Engineer: The target is AGAP010889-PA, from the gambiae species complex.

Target sequence: MNMGVTQYKPYEVVKKPVENKIIYCVNKTPYRNTEYLMTIFDLKDVFFPYISLEVCRRVLNALDINLFIGNSLQYQALQEAGRTNVDKMPMIQVTDVMTYMPQLQYMIRSSNLNQESQANKRARIS

Starting nanobody, numbered sequentially: QVQLQESGGGLVQAGGSLRLSCAASGNIVKIRSMGWYRQAPGKEREFVAAILRDGDTIYADSVKGRFTISRDNAKNTVYLQMNSLKPEDTAVYYCASGRLTYWGQGTQVTVSS

This is the structural model for those sequences.
């Protein structure tokens, strides 16, 4: 019977549907499957690929959304699941992404419009 | 229910200063990030400044160095000191809670050349 307990690592990565996209998530609390985190790199890369990570981080802070620095086991699990740009990357609770996506979209649209109009005209490569 | 009310807007010449206030009816200013946003005619509402729960501040690049956000927890009020005003600062200014749950009615700022 103790083999069932030893089969669970303290942190595991699961694929979860988040806003109609499949996102790699790691559990927040060791051995618990009740709360999940995702990296802000994956948030930016999947949902807001047109902004920088720094803009994304500033918007999250201004919206009063909690960010977490994971432990080495959480990042190792993410790396073993094939995720890149994970080392010490701040993470966000998946439930906060689901709850505040409209506010994120609003704030990022407001921040992005002025920069895109000038940079895209000059820096476009095609 | 929390209510936010802006005041301090008006007409000012370019280069001038205004101080906006945002009074809250609840104890929200102490426990939440608070921010200022603005909307010029024909444009979308945009971020101006925020003050985080720990007191750190964030500014849009267009106002950095000219505007200062602050708060007074005892008065449950957030301020926006606006210096070196330019005609492009003309807008309705709104204060909002950090999660954008509560918004004020807005106060008009008009900067003449």
């Amino acid at each position: 019977m103790n083999m069932g307990v030893t089969q669970y690592k303290p942190y595991e990565v699961v694929k979860k549907p988040v806003e109609n996209k499949i996102i790699y998530c790691v559990n927040k609390t060791p051995y618990r499957n009740t709360e999940y985190l995702m990296t802000i790199f994956d948030l930016k890369d999947v949902f807001f690929p047109y902004i920088s990570l720094e803009v994304c981080r500033r918007v999250l802070n201004a919206l009063d959304i909690n960010l977490f620095i994971g432990n080495s086991l959480q990042y190792q699990a993410l790396q073993e699941a094939g995720r890149t740009n994970v080392d010490k990357m701040p993470m966000i609770q998946v439930t906060d992404v689901m709850t505040y996506m409209p506010q994120l979209q609003y704030m990022i649209r407001s921040s992005n419009l002025n920069q895109e109009s000038q940079a895209n005209k000059r820096a476009r490569i095609s | 229910q929390v209510q936010l009310q802006e005041s301090g807007g008006g007409l000012v010449q370019a280069g001038g200063s205004l101080r906006l206030s945002c009074a809250a009816s609840g104890n929200i200013v102490k426990i939440r990030s608070m921010g200022w946003y603005r909307q010029a005619p024909g444009k979308e509402r945009e971020f101006v400044a925020a003050i985080l729960r720990d007191g750190d501040t964030i500014y849009a690049d267009s106002v950095k160095g000219r505007f200062t956000i602050s708060r007074d927890n005892a008065k449950n009020t957030v301020y926006l000191q606006m210096n070196s005003l330019k005609p492009e600062d003309t807008a309705v200014y709104y204060c909002a809670s950090g999660r954008l749950t509560y918004w004020g009615q807005g106060t008009q700022v008009t900067v003449s050349s």

Analyst: The structures and binding effects here are computed predictions, not measurements.

Engineer: What happens with Ser33→Tyr in the binder's CDR1 and Arg99→Lys in CDR3?

Analyst: The pair ranks far worse than the start. Ser33 hydrogen-bonds to the target's Asp64, and Arg99 rests against and hydrogen-bonds to the target's Tyr100. The candidate has no reliable placement, and neither replacement can be blamed alone.

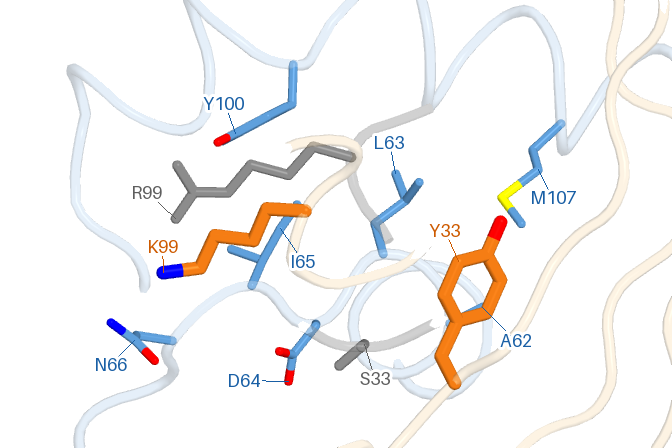
Ser33→Tyr and Arg99→Lys near target Asp64 and Tyr100, with old side chains gray, new ones orange and target residues blue. The close-ups each come from a single predicted structure, whose polar contacts are dashed; only those that persist from model to model count as bonds in the text.

Engineer: And Leu52→Phe, in CDR2?

Analyst: It is predicted to bind more weakly. Like leucine, the ring lies against the target's Asn61 and Ala62. Despite new hydrogen bonds from CDR1, the binder's Arg53 loses its salt bridge to target Asp64, which may explain the cost.

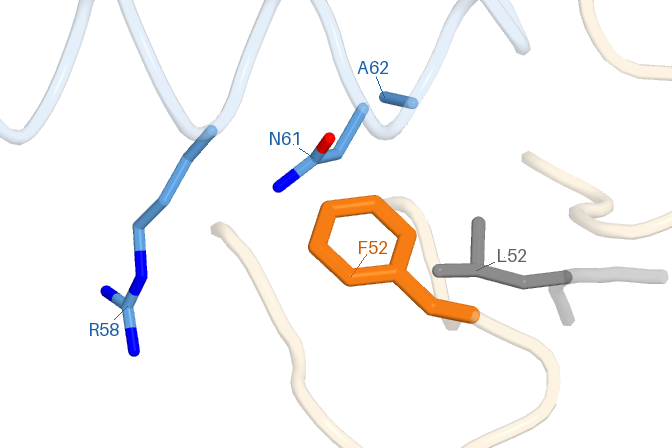
Leu52→Phe beside target Asn61 and Ala62.

Engineer: What about Ser33→Asn with Ile58→Val, in CDR2?

Analyst: The calculation strongly disfavors them. Ser33 bonds to target Asp64 and Ile58 touches target Arg58, but the candidate's position is too uncertain to say what succeeds those contacts. We keep the starting design.

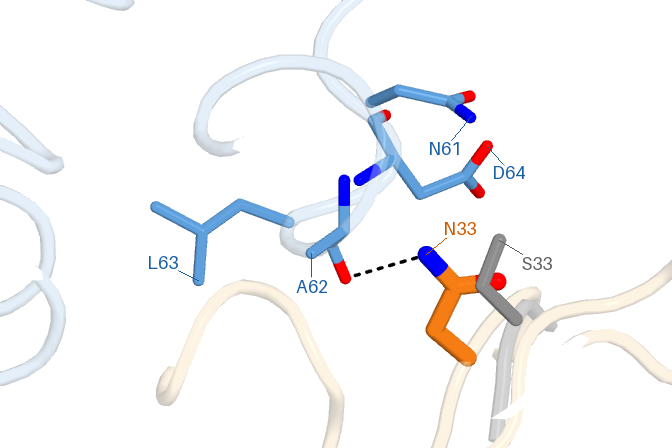
Ser33→Asn near target Ala62 and Asp64.

Engineer: How does Leu52→Asn fare with Thr101→Pro, in CDR3?

Analyst: This candidate is predicted to bind much more tightly and becomes the best design so far. Where leucine only made nonpolar contact, Asn52 hydrogen-bonds to the target's Asn61 backbone and touches Ala62 and Asp64. Thr101 had no lasting contact, and Pro101 just grazes target Gln103. The binder shifts, its Ser33 trading a bond to Asp64 for one to the Ala62 backbone, while its Arg53 backbone bonds to Asp64. The replacements share the credit here.

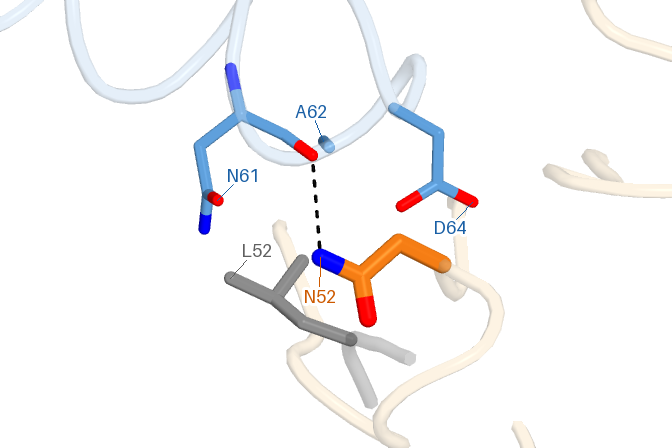
Leu52→Asn with target Asn61, Ala62 and Asp64.

Engineer: On that design, what does Ser33→Thr do?

Analyst: It ranks far worse. Serine hydrogen-bonds to the target's Ala62 backbone and, through its own backbone, to Asp64. Threonine retains only contact with target Leu63, and the binder's Arg53 loses its backbone bond to Asp64. The extra methyl probably disturbs a close fit.

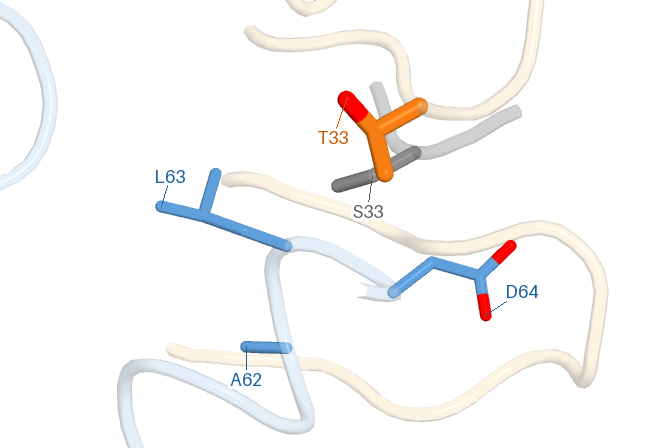
Ser33→Thr beside target Ala62, Leu63 and Asp64.

Engineer: And Ser33→Tyr alone?

Analyst: It is predicted to weaken binding. Tyrosine touches the target's Leu63 and Tyr100 and hydrogen-bonds to Gln103, but gives up serine's bonds to Ala62 and Asp64. The new contacts may partly compensate, since it costs less than threonine.

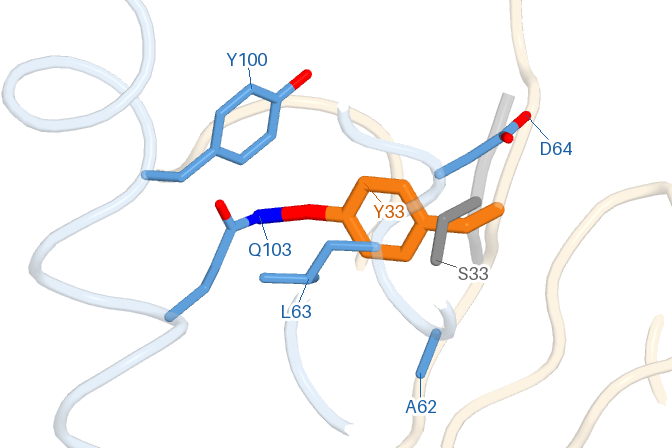
Ser33→Tyr among target Leu63, Asp64, Tyr100 and Gln103.

Engineer: What about Arg32→Asn, also in CDR1?

Analyst: The calculation favors it, so it joins the best design so far. Arginine lies against target Asp64 and bonds to its backbone, whereas asparagine only brushes it. The contacts don't explain this gain.

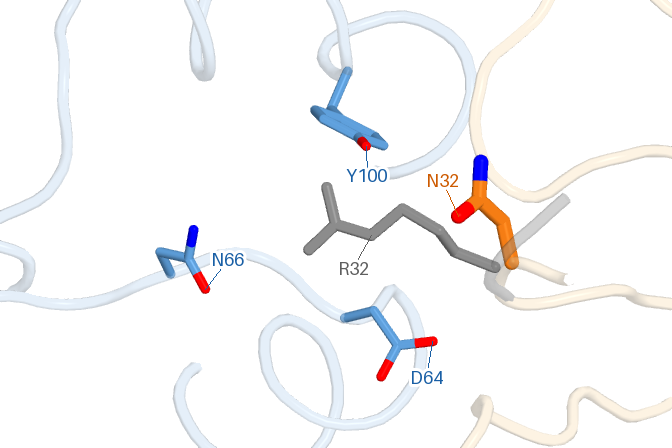
Arg32→Asn near target Asp64, Asn66 and Tyr100.

Engineer: How about Arg53→Ser, in CDR2?

Analyst: That is predicted to be neutral, and Arg53 stays. The salt bridge to target Asp64 gives way to a hydrogen bond, while the backbone bond persists. A positive charge seems dispensable when a polar contact takes over.

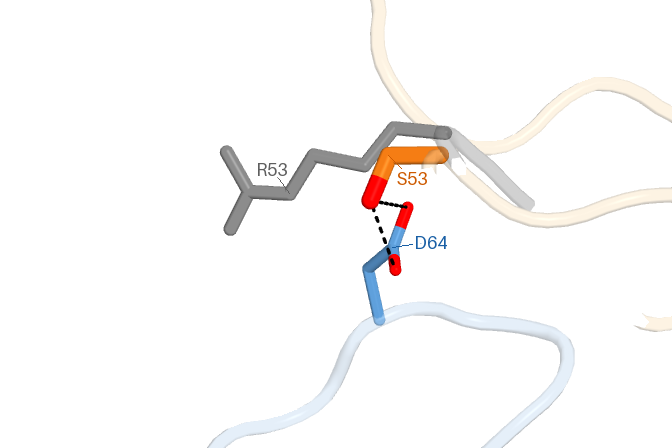
Arg53→Ser beside target Asp64.

Engineer: What do Gly98→Phe and Leu100→Thr do in CDR3?

Analyst: Together they are predicted to be strongly deleterious. Glycine hardly meets the target, while Phe98 touches its Leu63 and makes a backbone bond to Gln103. Thr100 loses leucine's contacts with target Pro102, Gln103 and Tyr106, and the binder's Trp103 leaves Tyr106. Either replacement could be responsible.

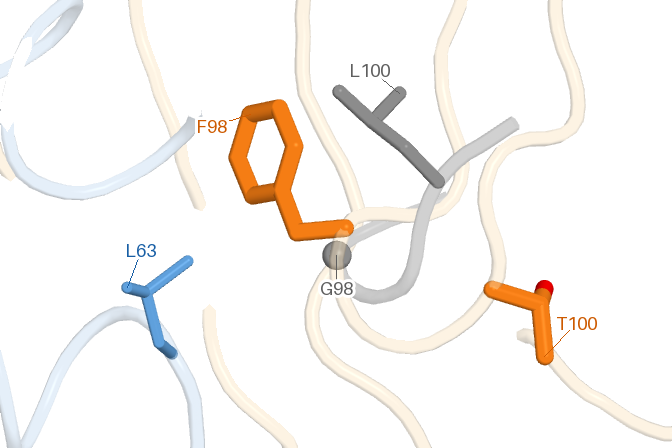
Gly98→Phe and Leu100→Thr with target Leu63, the old binder laid onto the new pose.

Engineer: And Ile58→Leu?

Analyst: It ranks about the same, so isoleucine remains. Both touch the target's Val59 and Ala62, and leucine exchanges Arg58 for Leu113. These similarly sized greasy side chains appear interchangeable here.

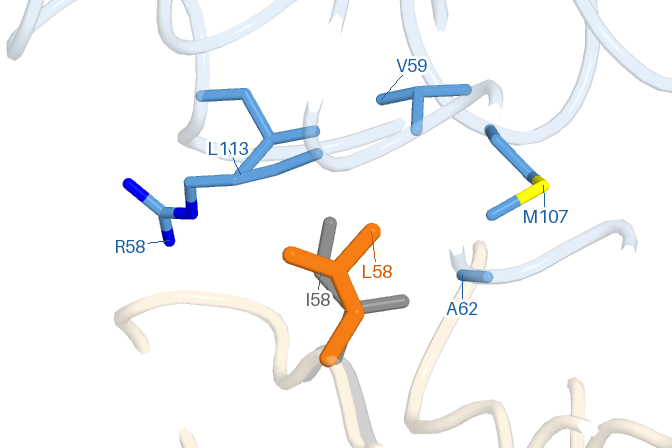
Ile58→Leu among target Arg58, Val59, Ala62 and Leu113.

Engineer: What does Ser33→Arg give?

Analyst: Binding is predicted to be much weaker. Serine's close fit against target Ala62, Leu63 and Asp64 gives way to no dependable arrangement. Arginine could pair with aspartate in principle, but probably cannot fit as serine does.

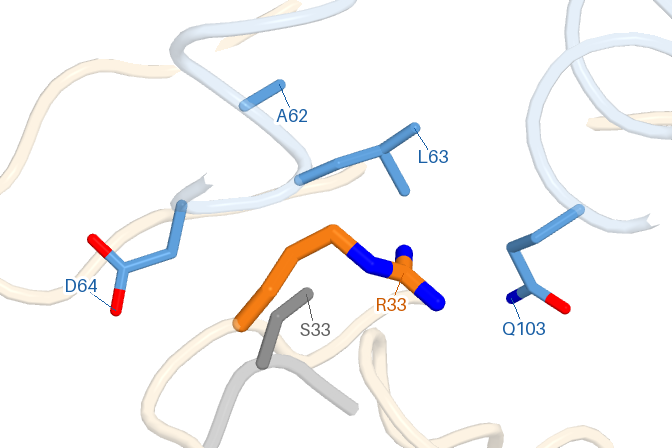
Ser33→Arg near target Ala62, Leu63 and Asp64.

Engineer: What about Asn52→Leu?

Analyst: This reversion ranks far worse. Leucine still touches the target's Asn61 and Ala62, but its side chain cannot hydrogen-bond to the Asn61 backbone. The binder shifts, its Ser33 losing the Ala62 bond and its Tyr37 leaving target Tyr106. With Pro101 unchanged, this isolates Asn52, whose amide likely helps set the binder's position.

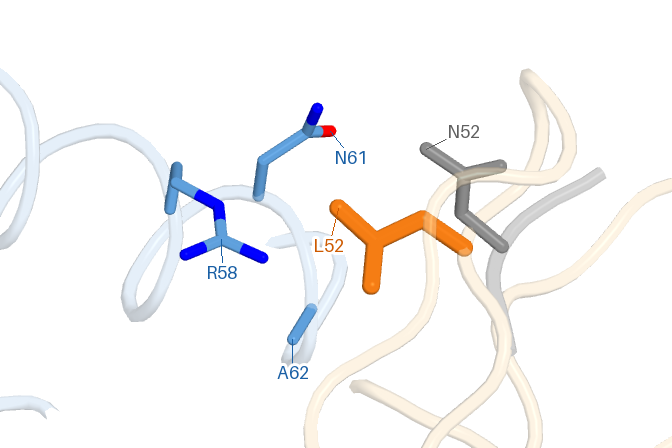
Asn52→Leu beside target Asn61 and Ala62, the old binder laid onto the new pose.

Engineer: And Ile58→Phe?

Analyst: The calculation disfavors it. The ring keeps contact with target Arg58 and Ala62 but not Val59. As the binder moves, its Asn52 leaves target Asp64 and its Asp56 loses a hydrogen bond to Asn61. Since leucine is tolerated, aromatic bulk may be the problem.

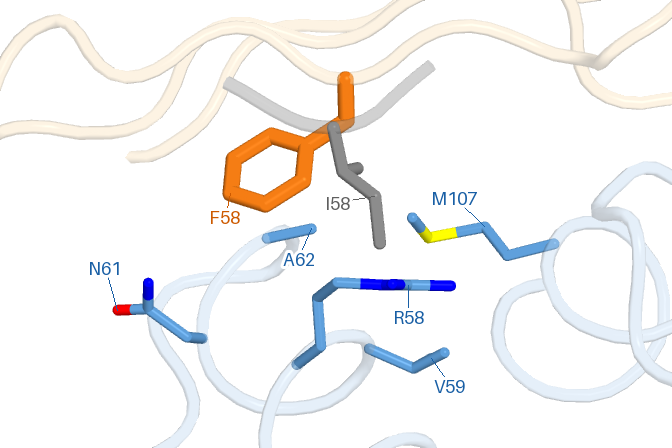
Ile58→Phe among target Arg58, Val59, Asn61 and Ala62.

Engineer: How does Ser33→Gln do with Asn52→Leu?

Analyst: They are predicted to weaken binding greatly. Both side chains that bond to the target backbone at Asn61 and Ala62 are replaced, and no trustworthy placement emerges. Leu52 is already costly alone, so glutamine's share is unknown.

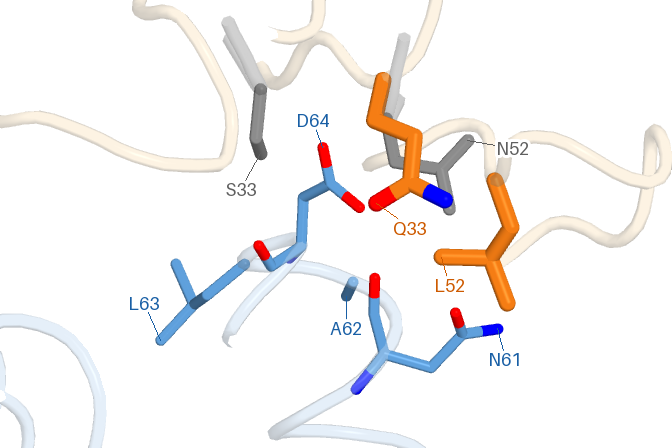
Ser33→Gln and Asn52→Leu near target Asn61, Ala62 and Asp64.

Engineer: What about Leu100→Pro?

Analyst: It is predicted to be beneficial and is carried forward. Proline gives up leucine's contacts with target Pro102, Gln103 and Tyr106 and merely skims Thr99. However, the binder's Arg99 gains a salt bridge to target Asp96, its Gly98 backbone bonds to Tyr100, and its Ile58 moves from Arg58 and Val59 to Met107. Proline restricts the backbone, so it may shape CDR3 to suit this helical surface.

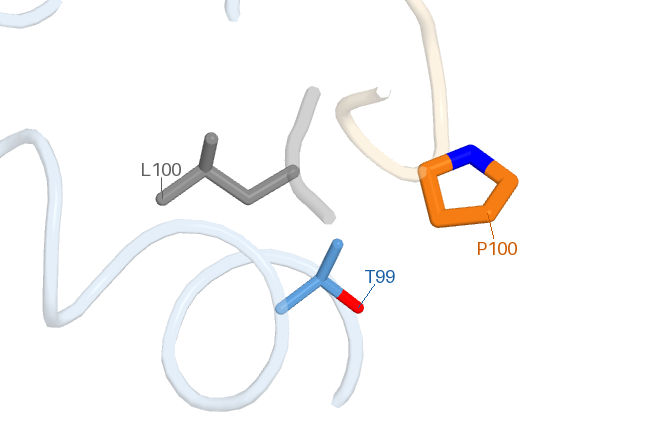
Leu100→Pro near target Thr99, the old binder laid onto the new pose.

Engineer: And Ser33→Arg with Pro101→Arg?

Analyst: That candidate ranks far worse and cannot be placed with confidence. It removes both Ser33, by target Ala62 and Asp64, and Pro101, which now sits against target Thr99, Tyr100 and Gln103. Arg33 alone does similar damage, leaving Arg101's effect unresolved.

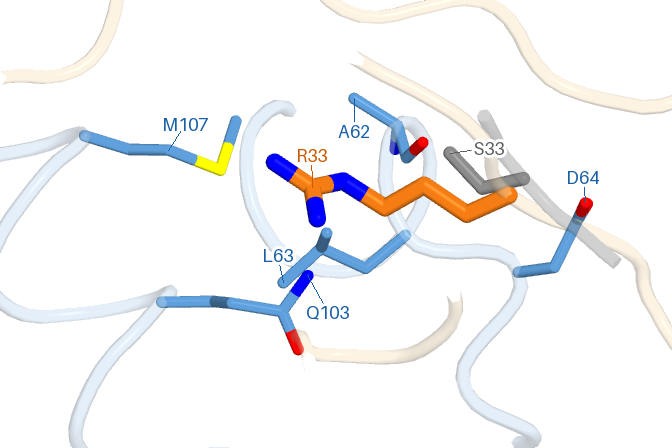
Ser33→Arg near target Ala62, Leu63 and Asp64, the variant laid onto the earlier design's pose.

Engineer: What does Arg99→Leu do?

Analyst: It is predicted to bind more weakly. Leucine keeps contact with target Tyr100, adds a backbone bond to it and touches Asp64. But arginine's hydrogen bond to Gln93 and salt bridge to Asp96 disappear, suggesting that its charged tip matters.

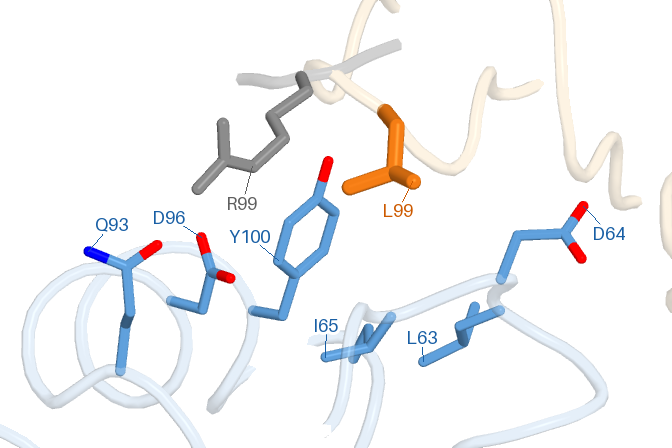
Arg99→Leu among target Asp64, Gln93, Asp96 and Tyr100.

Engineer: Which design is best overall?

Analyst: The one carrying Arg32→Asn, Leu52→Asn, Leu100→Pro and Thr101→Pro. It ranks far better than the start, with a confidently modelled interface.

Its sequence is: QVQLQESGGGLVQAGGSLRLSCAASGNIVKINSMGWYRQAPGKEREFVAAINRDGDTIYADSVKGRFTISRDNAKNTVYLQMNSLKPEDTAVYYCASGRPPYWGQGTQVTVSS

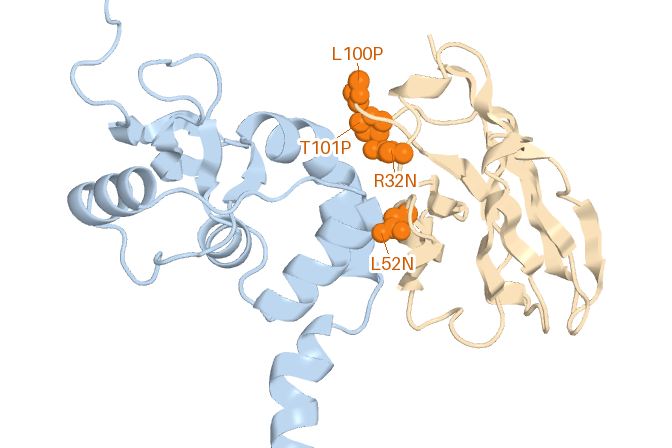
The whole final complex, target pale blue and binder pale orange, with side chains that differ from the start as orange spheres.

Engineer: What does this target want from a binder?

Analyst: At the target's Asn61 to Asp64, where a helix runs into a loop, the predictions favor compact polar side chains that reach the backbone: the binder's Ser33 and Asn52. Asparagine is preferred to arginine at binder position 32, arginine or serine serves at 53, and isoleucine or leucine at 58.

Along the target helix bearing Tyr100, they favor Arg99 reaching Asp96 and nearby Gln93, followed by prolines at binder positions 100 and 101, though Pro101's benefit is never isolated. The binder's framework completes the modelled interface, with Tyr37, Arg45, Phe47 and Trp103 around target Tyr106 and Glu44 paired with target Arg109, but these go untested.

The predictions argue against enlarging the binder's Ser33 even by a methyl, against leucine or phenylalanine at 52, and against phenylalanine at 58 or leucine at 99.